Client: The site on my target, a ubiquitin-like domain-containing protein from bony vertebrates, mixes greasy side chains with charged ones. How can a minibinder cover the first kind without stranding the second away from water?

Target: MQLTVKFLTGEHYAFSVNPSMTVTELKSQIEQKTGVSKCQQKMAVQQNGHTMELEDRRRLSDYNISEQSTVMLVVKEEQPMQIFLKNDKGVTHTYTVHPSETVRNFKEKVQQQERVPIDQQRLVYEGKQLEDGHKLCDYNIQPESTIFLLLRLRGGSSSY

Starting binder: SLAAKRAIKLIRKYKKFYKKQGMLDEDTAVNFELYEELAKNGEITEKAFEKIAKERYEQFKKEQ

Predicted starting complex, target first:
Amino acid sequence: MQLTVKFLTGEHYAFSVNPSMTVTELKSQIEQKTGVSKCQQKMAVQQNGHTMELEDRRRLSDYNISEQSTVMLVVKEEQPMQIFLKNDKGVTHTYTVHPSETVRNFKEKVQQQERVPIDQQRLVYEGKQLEDGHKLCDYNIQPESTIFLLLRLRGGSSSY
Amino acid sequence: SLAAKRAIKLIRKYKKFYKKQGMLDEDTAVNFELYEELAKNGEITEKAFEKIAKERYEQFKKEQ
């Protein structure tokens, strides 16, 4: 089915979607077509006179979206945020990061500050390991929250 | 915060202005609601919002 996404600017875009598609998948299509980062997208629909925000983990079917539905999108201004890292020695340090910053770039900051080589870093947030190829905001990291640094065996995972 | 209050005030000012210009339909009203939420959370500044709102108005004038 076809879904229209509309910006305050008056721009609108059509997307081919299905009801089982997640909001995250829709945000990926929007990013590919418009260049607007998924992390900066805030979307809502009107449903029975109420504005309902589209949440990343939900499916489009959760919002009763039809072929004639219009999704409104606004773009967040990215702000740097402070987060905490509890290192392998139990010491906590503060980092200033951007939500759209890649995990790889963050690991480079950690290497400089904590003196732990990137290949030995295991970063954990709310039970999830942060993986290269993703952005910090993909893990929904909140301002003033804590990431835990655990050590991997040096080069060992690829040797085994 | 004081910056968030100023941003919200500016957003509401532009909403009234859009209504006077015939630019405030139901979809646009939802977008203004979303921008107020962004401002409450510190996710948009006065400067950033005003740029967007002015650019849309200038485009609307060209379409007249």
């Amino acid at each position: 089915m076809q879904l229209t996404v509309k910006f305050l600017t008056g721009e609108h875009y059509a997307f081919s979607v299905n009801p089982s598609m997640t909001v995250t998948e829709l945000k990926s299509q929007i990013e590919q077509k418009t260049g607007v980062s998924k992390c900066q997208q805030k979307m809502a629909v009107q449903q029975n006179g109420h504005t309902m925000e589209l949440e990343d983990r939900r499916r489009l079917s959760d919002y009763n979206i039809s072929e004639q539905s219009t999704v409104m999108l606004v773009v967040k201004e990215e702000q740097p945020m402070q987060i905490f890292l509890k290192n392998d020695k139990g010491v906590t340090h503060t980092y200033t990061v951007h939500p759209s910053e890649t995990v790889r770039n963050f690991k480079e900051k950690v290497q400089q500050q904590e003196r732990v080589p990137i290949d030995q870093q295991r970063l954990v947030y709310e039970g999830k390991q942060l993986e290269d190829g993703h952005k910090l905001c993909d893990y929904n990291i909140q301002p003033e929250s804590t990431i835990f640094l655990l050590l991997r065996l040096r080069g060992g995972s690829s040797s085994y | 915060s004081l910056a968030a209050k100023r941003a919200i005030k500016l957003i509401r000012k532009y909403k009234k202005f859009y209504k006077k210009q015939g630019m405030l339909d139901e979809d646009t009203a939802v977008n203004f609601e979303l921008y107020e939420e962004l401002a409450k959370n510190g996710e948009i500044t006065e400067k950033a919002f005003e740029k967007i709102a002015k650019e849309r108005y200038e485009q609307f004038k060209k379409e007249q």

Consultant: The starting design lays its second helix across the target's Leu8, Met72 and Val74, while acidic binder residues meet the target's Lys6, Lys42 and Lys76. All structures and effects on binding here are computed, not measured. Each design is compared with the baseline, the best one so far.

Client: Does predicted binding rise after changing the binder's Tyr35 to Phe?

Consultant: No, it falls sharply. Either ring, on the second helix, rests against the target's Leu8 and Val74, so those contacts don't explain the drop. Elsewhere, the binder's Glu37 loses its salt bridge to the target's Lys42, but also its unfavorable closeness to the target's Glu53.

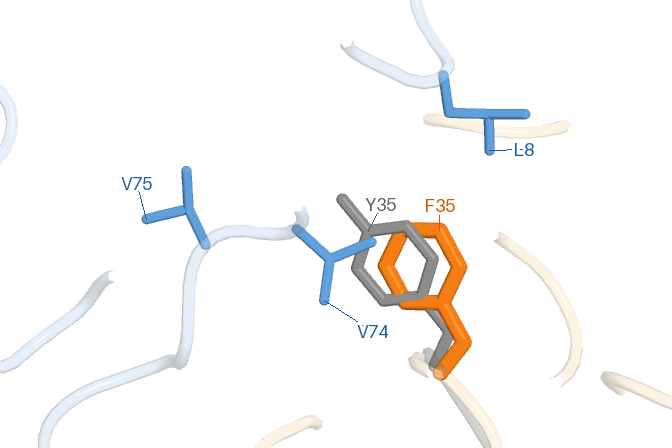
Tyr35 to Phe beside the target's Leu8, Val74 and Val75, with the old side chain gray, the new one orange and target residues blue. Here and below, any dashes link polar atoms that lie close in one sampled model; the discussion ignores those that don't recur across predictions.

Client: Would I regret ordering Leu38 to Phe together with Phe49 to Val?

Consultant: Probably; predicted binding gets much worse. Leu38, on the second helix, sits against the target's Lys42, Val74 and Lys76, while Phe49, on the third, grazes the target's Leu8. The variant has no reliable placement on the target. Crowding at 38 or a cavity at 49 could be responsible, but this design can't separate them.

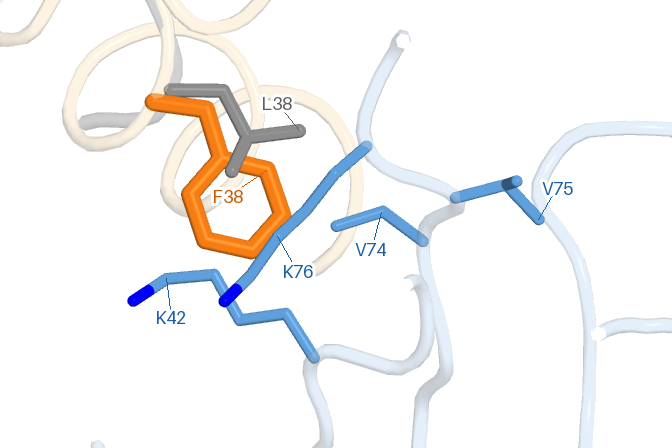
Leu38 to Phe, laid onto the earlier design's pose, with the target's Lys42, Val74, Val75 and Lys76.

Client: How does Glu37 to Asp, with Gln59 to Lys, look?

Consultant: Promising: predicted binding improves, and this design becomes the baseline. The shorter Asp37, on the second helix, only brushes the target's Lys42, giving up the salt bridge but escaping the like charge of the target's Glu53. On the third helix, Gln59 has no steady partner, whereas Lys59 just reaches the target's Thr9. Relief of repulsion may help, though neither substitution can be credited alone.

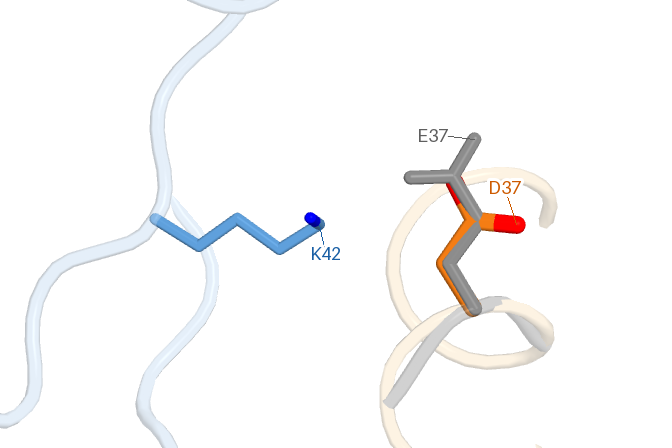
Glu37 to Asp next to the target's Lys42.

Client: Suppose we change Ala48 to Asp. Would this be a poorer binder?

Consultant: Yes, a far poorer one, by prediction. Ala48, on the third helix, makes only glancing contact with the target's Glu77. Asp presses against that residue, bringing negative charges together, and their repulsion is the likely cost.

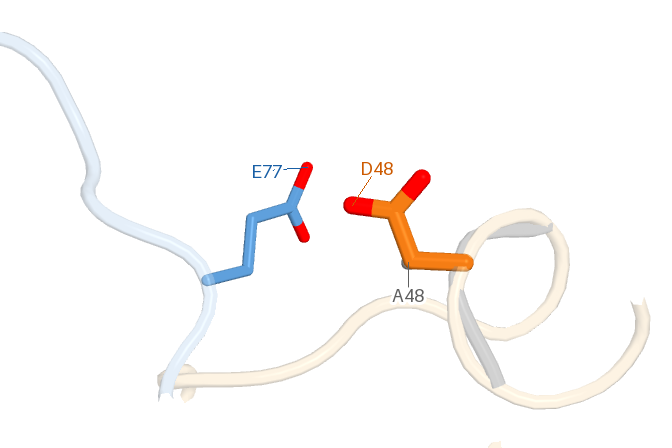
Ala48 to Asp next to the target's Glu77.

Client: Is binding worse or better with Tyr35 to Phe on the current baseline?

Consultant: Worse, as modelled. The ring still lies on the target's Leu8 and Val74. This baseline already lacks the salt bridge from position 37, so losing that bridge can't be the general explanation. The missing hydroxyl seems to matter, though no target partner for it is apparent.

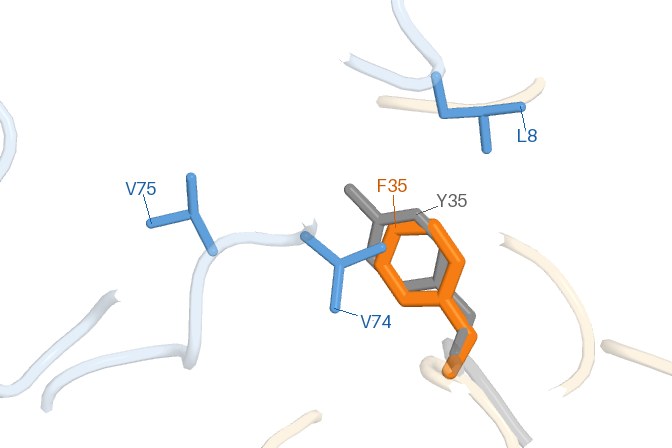
Tyr35 to Phe with the target's Leu8, Val74 and Val75.

Client: Does binding rise after Asp27 to Gln?

Consultant: No, it is predicted to fall. Asp27, early in the second helix, forms a salt bridge with the target's Lys6 and leans on its Met72. Gln keeps the Met72 contact and hydrogen-bonds to the target's Lys6 and Thr70, but it is neutral. Those bonds apparently don't repay the lost charge pairing.

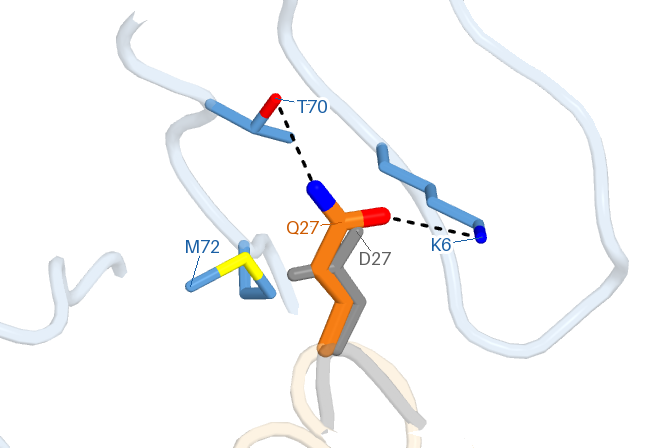
Asp27 to Gln among the target's Lys6, Thr70 and Met72.

Client: Is Leu34 to Tyr something I'd regret ordering?

Consultant: Probably; expect much worse binding. Leu34 lies in the middle of the second helix, nestled among the target's Lys42, Ala44, Met72 and Val74. With Tyr, the prediction settles on no dependable arrangement. A rigid ring with a polar tip may be too much for this largely nonpolar space.

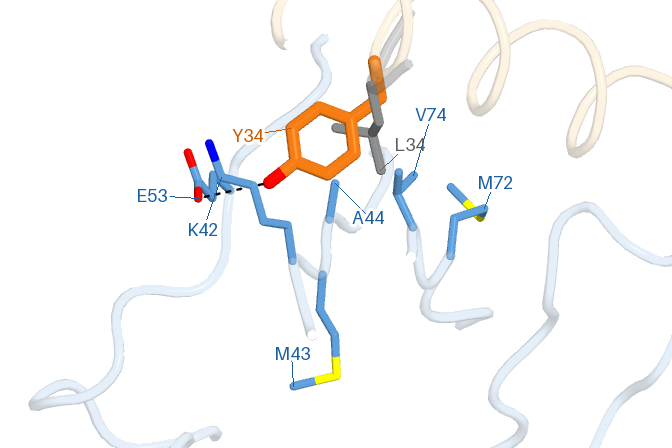
Leu34 to Tyr with the target's Lys42, Met43, Ala44, Glu53, Met72 and Val74.

Client: How does Arg56 to Phe look for binding?

Consultant: Poor; predicted binding deteriorates badly. From the third helix, Arg56 hydrogen-bonds to the backbone of the target's Leu8 and lies along Thr9 and Gly10 in the same loop. Phe retains only the Thr9 contact. Its side chain can't donate a hydrogen bond, which probably makes it a poor match for exposed loop backbone.

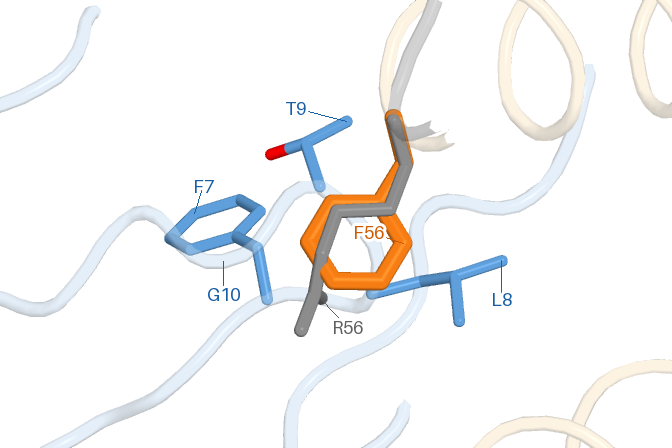
Arg56 to Phe beside the target's Phe7, Leu8, Thr9 and Gly10.

Client: Suppose Phe49 to Gln were present on its own. Would binding suffer?

Consultant: Yes, heavily, according to the prediction. In this baseline, Phe49 rests on the target's Leu8, and with Gln the binder's position becomes uncertain. A polar amide is a poor partner for leucine. The ring may also brace the binder's own helices, which would fit the earlier design containing Val49.

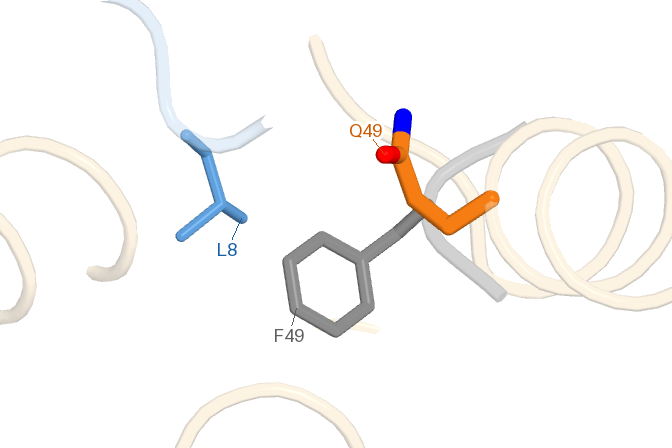
Phe49 to Gln, laid onto the earlier design's pose, near the target's Leu8.

Client: Is binding worse or better with Asp37 to Trp?

Consultant: Far worse in the prediction. Trp lies against the target's Lys42, which Asp only skims, but the acidic charge is gone and the binder's Arg56 loses its hydrogen bond to the target's Leu8 backbone. The bulky ring may shift the binder enough to disturb that distant contact.

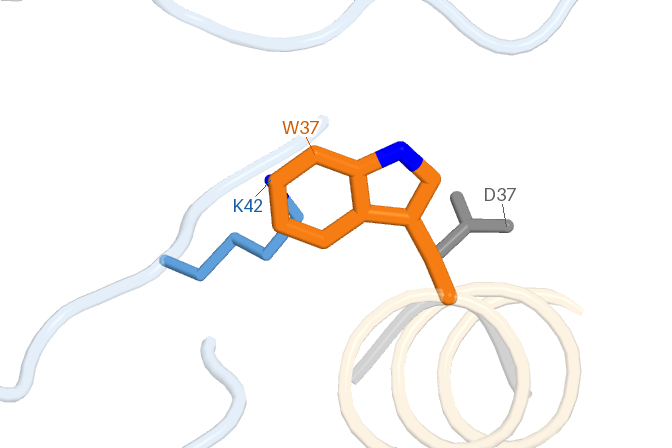
Asp37 to Trp next to the target's Lys42.

Client: Does binding rise after Tyr35 to Phe combined with Leu38 to Ala?

Consultant: No, computed binding falls steeply. Phe35 keeps the target's Leu8 and Val74, but Ala38 reaches only Lys42, leaving Val74 and Lys76. The binder's Asn31 also loses the target's Val74. Its Leu34 picks up the target's Met43, and its Asp37 bridges to Lys42 while nearing Glu53. Uncovering Val74 plausibly hurts, but Phe35 is unfavorable by itself, so the blame can't be divided.

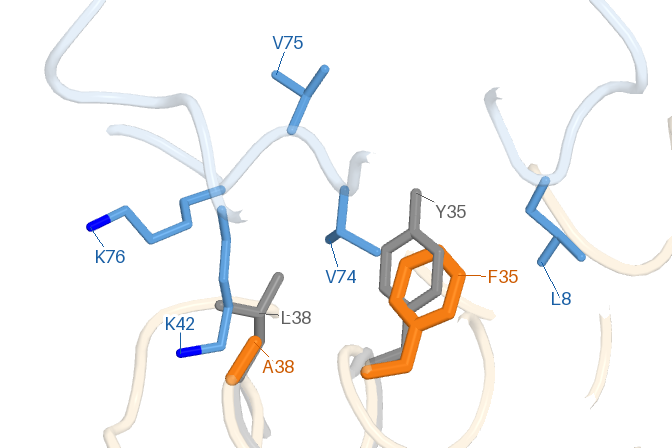
Tyr35 to Phe and Leu38 to Ala with the target's Leu8, Lys42, Val74, Val75 and Lys76.

Client: Would I regret ordering Leu38 to Met?

Consultant: Probably; modelled binding is much worse. Leucine's fit against the target's Lys42, Val74 and Lys76 gives way to a complex with no trustworthy pose. Met is also hydrophobic and similar in size, so I infer that leucine's branched shape matters here.

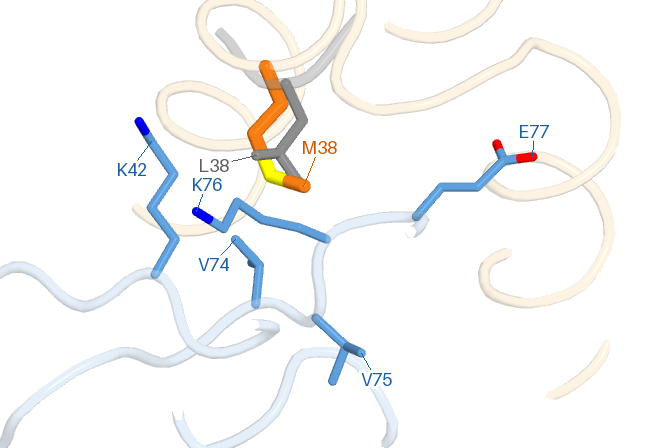
Leu38 to Met with the target's Lys42, Val74, Val75, Lys76 and Glu77.

Client: How does Ala48 to Thr look?

Consultant: Promising: predicted binding improves, so Thr48 joins Asp37 and Lys59 in the baseline. Where Ala hardly meets the target's Glu77, Thr sits against it and forms a hydrogen bond. Asp also reaches that residue, so the difference probably lies in offering the carboxylate a neutral donor instead of another negative charge.

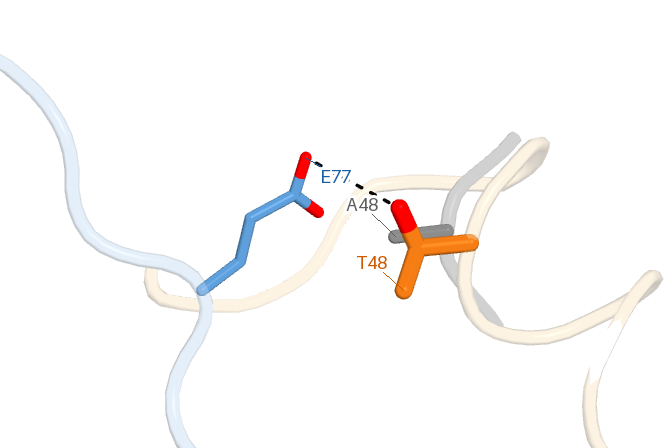
Ala48 to Thr next to the target's Glu77.

Client: Suppose we change Leu34 to Met. Would this become a poorer binder?

Consultant: No, it is predicted to be about as good as before, and the baseline keeps Leu. Met holds the same contacts with the target's Lys42, Met43, Ala44 and Val74, and adds Met72. The binder's Asp37 gains a salt bridge to the target's Lys42, while its Leu38 loses touch with that lysine. A flexible nonpolar chain seems to fit where Tyr doesn't.

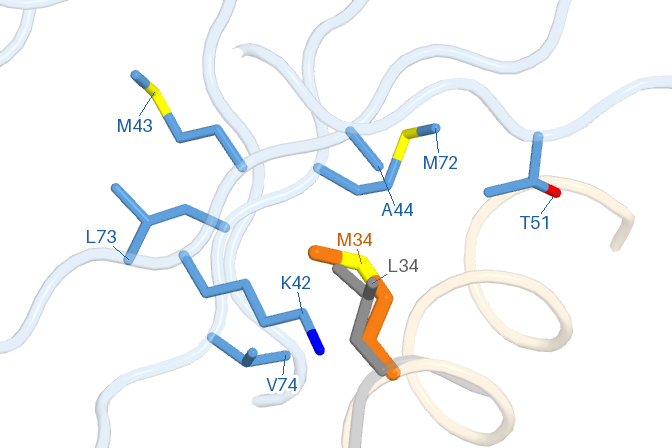
Leu34 to Met among the target's Lys42, Met43, Ala44, Thr51, Met72, Leu73 and Val74.

Client: With Thr48 in place, is binding worse or better with Tyr35 to Phe?

Consultant: Worse, as computed. The ring's contacts with the target's Leu8 and Val74 persist, while the binder's Phe49 slips off Leu8. The preference for Tyr holds across baselines, still without a clear explanation from the contacts.

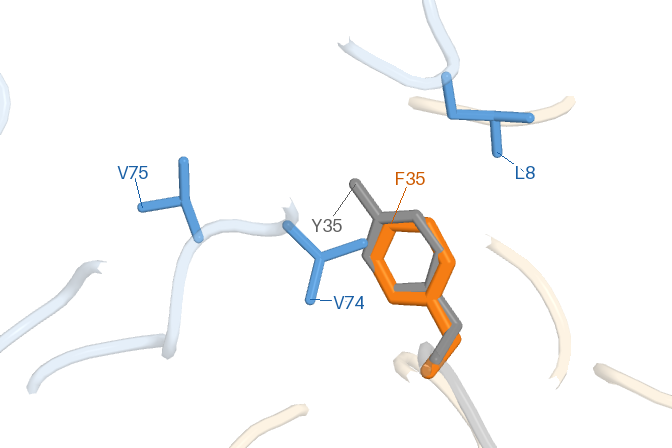
Tyr35 to Phe near the target's Leu8, Val74 and Val75.

Client: Does binding rise after Asn31 to His?

Consultant: Yes, predicted binding rises, and His31 enters the baseline. Asn31, on the second helix, touches the target's Leu8, Met72 and Val74. His gives up Val74, adds Lys6 and Phe7, and hydrogen-bonds to the backbone of Lys6 and Leu8. Its ring can both donate and accept hydrogen bonds while offering a flat face for packing. That seems to outweigh the binder's Phe49 leaving the target's Leu8 and its Arg56 leaving Gly10.

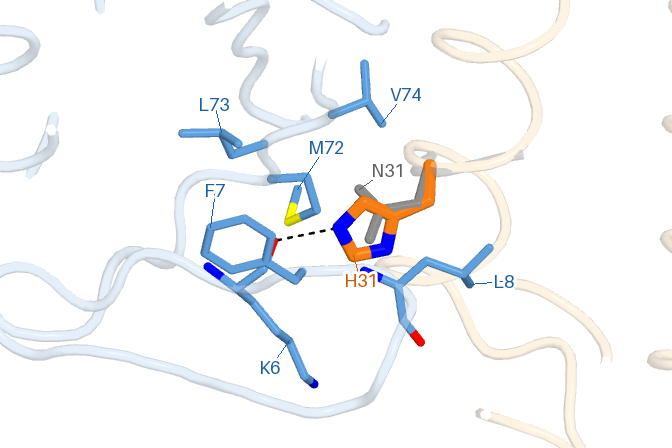
Asn31 to His among the target's Lys6, Phe7, Leu8, Met72, Leu73 and Val74.

Client: Which design is best overall?

Consultant: The one combining Asn31 to His, Glu37 to Asp, Ala48 to Thr and Gln59 to Lys. Its interface is confidently modelled, and it is predicted to bind far better than the start.

Final binder: SLAAKRAIKLIRKYKKFYKKQGMLDEDTAVHFELYEDLAKNGEITEKTFEKIAKERYEKFKKEQ

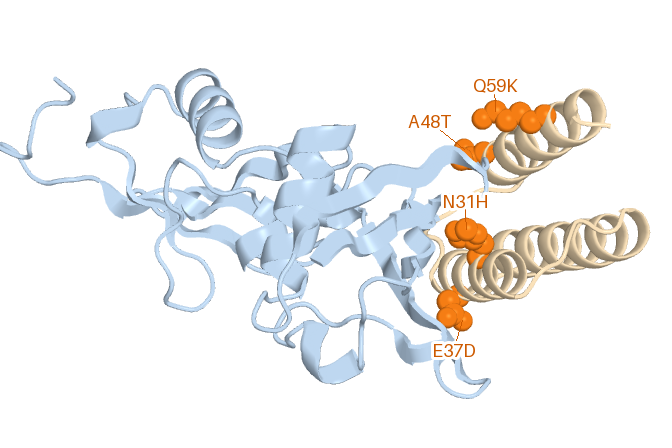
The whole final complex, with the target pale blue, the binder pale orange and the side chains that differ from the start as orange spheres.

Client: So what does this target want from a binder?

Consultant: The predictions favor a closely fitted nonpolar center over the target's Leu8, Ala44 and Val74. On the binder, that means Leu or Met at 34, Tyr at 35 and Leu at 38, with Phe retained at 49 and the untested Val30 and Ile52 alongside.

Around it, they favor matched polar partners: Asp27 for the target's Lys6, His31 and Arg56 for the backbone around its Leu8, and Thr48 for its Glu77. Asp37 and Lys59 are supported only as a pair. The binder's Glu33, Glu43 and Thr45 engage the target's Thr51, Lys76 and Glu77, but are also untested.

They argue against bulky rings at binder positions 34, 37 and 56, an acid at 48, a neutral amide at 27 or 49, and even the conservative-looking Phe at 35 or Met at 38.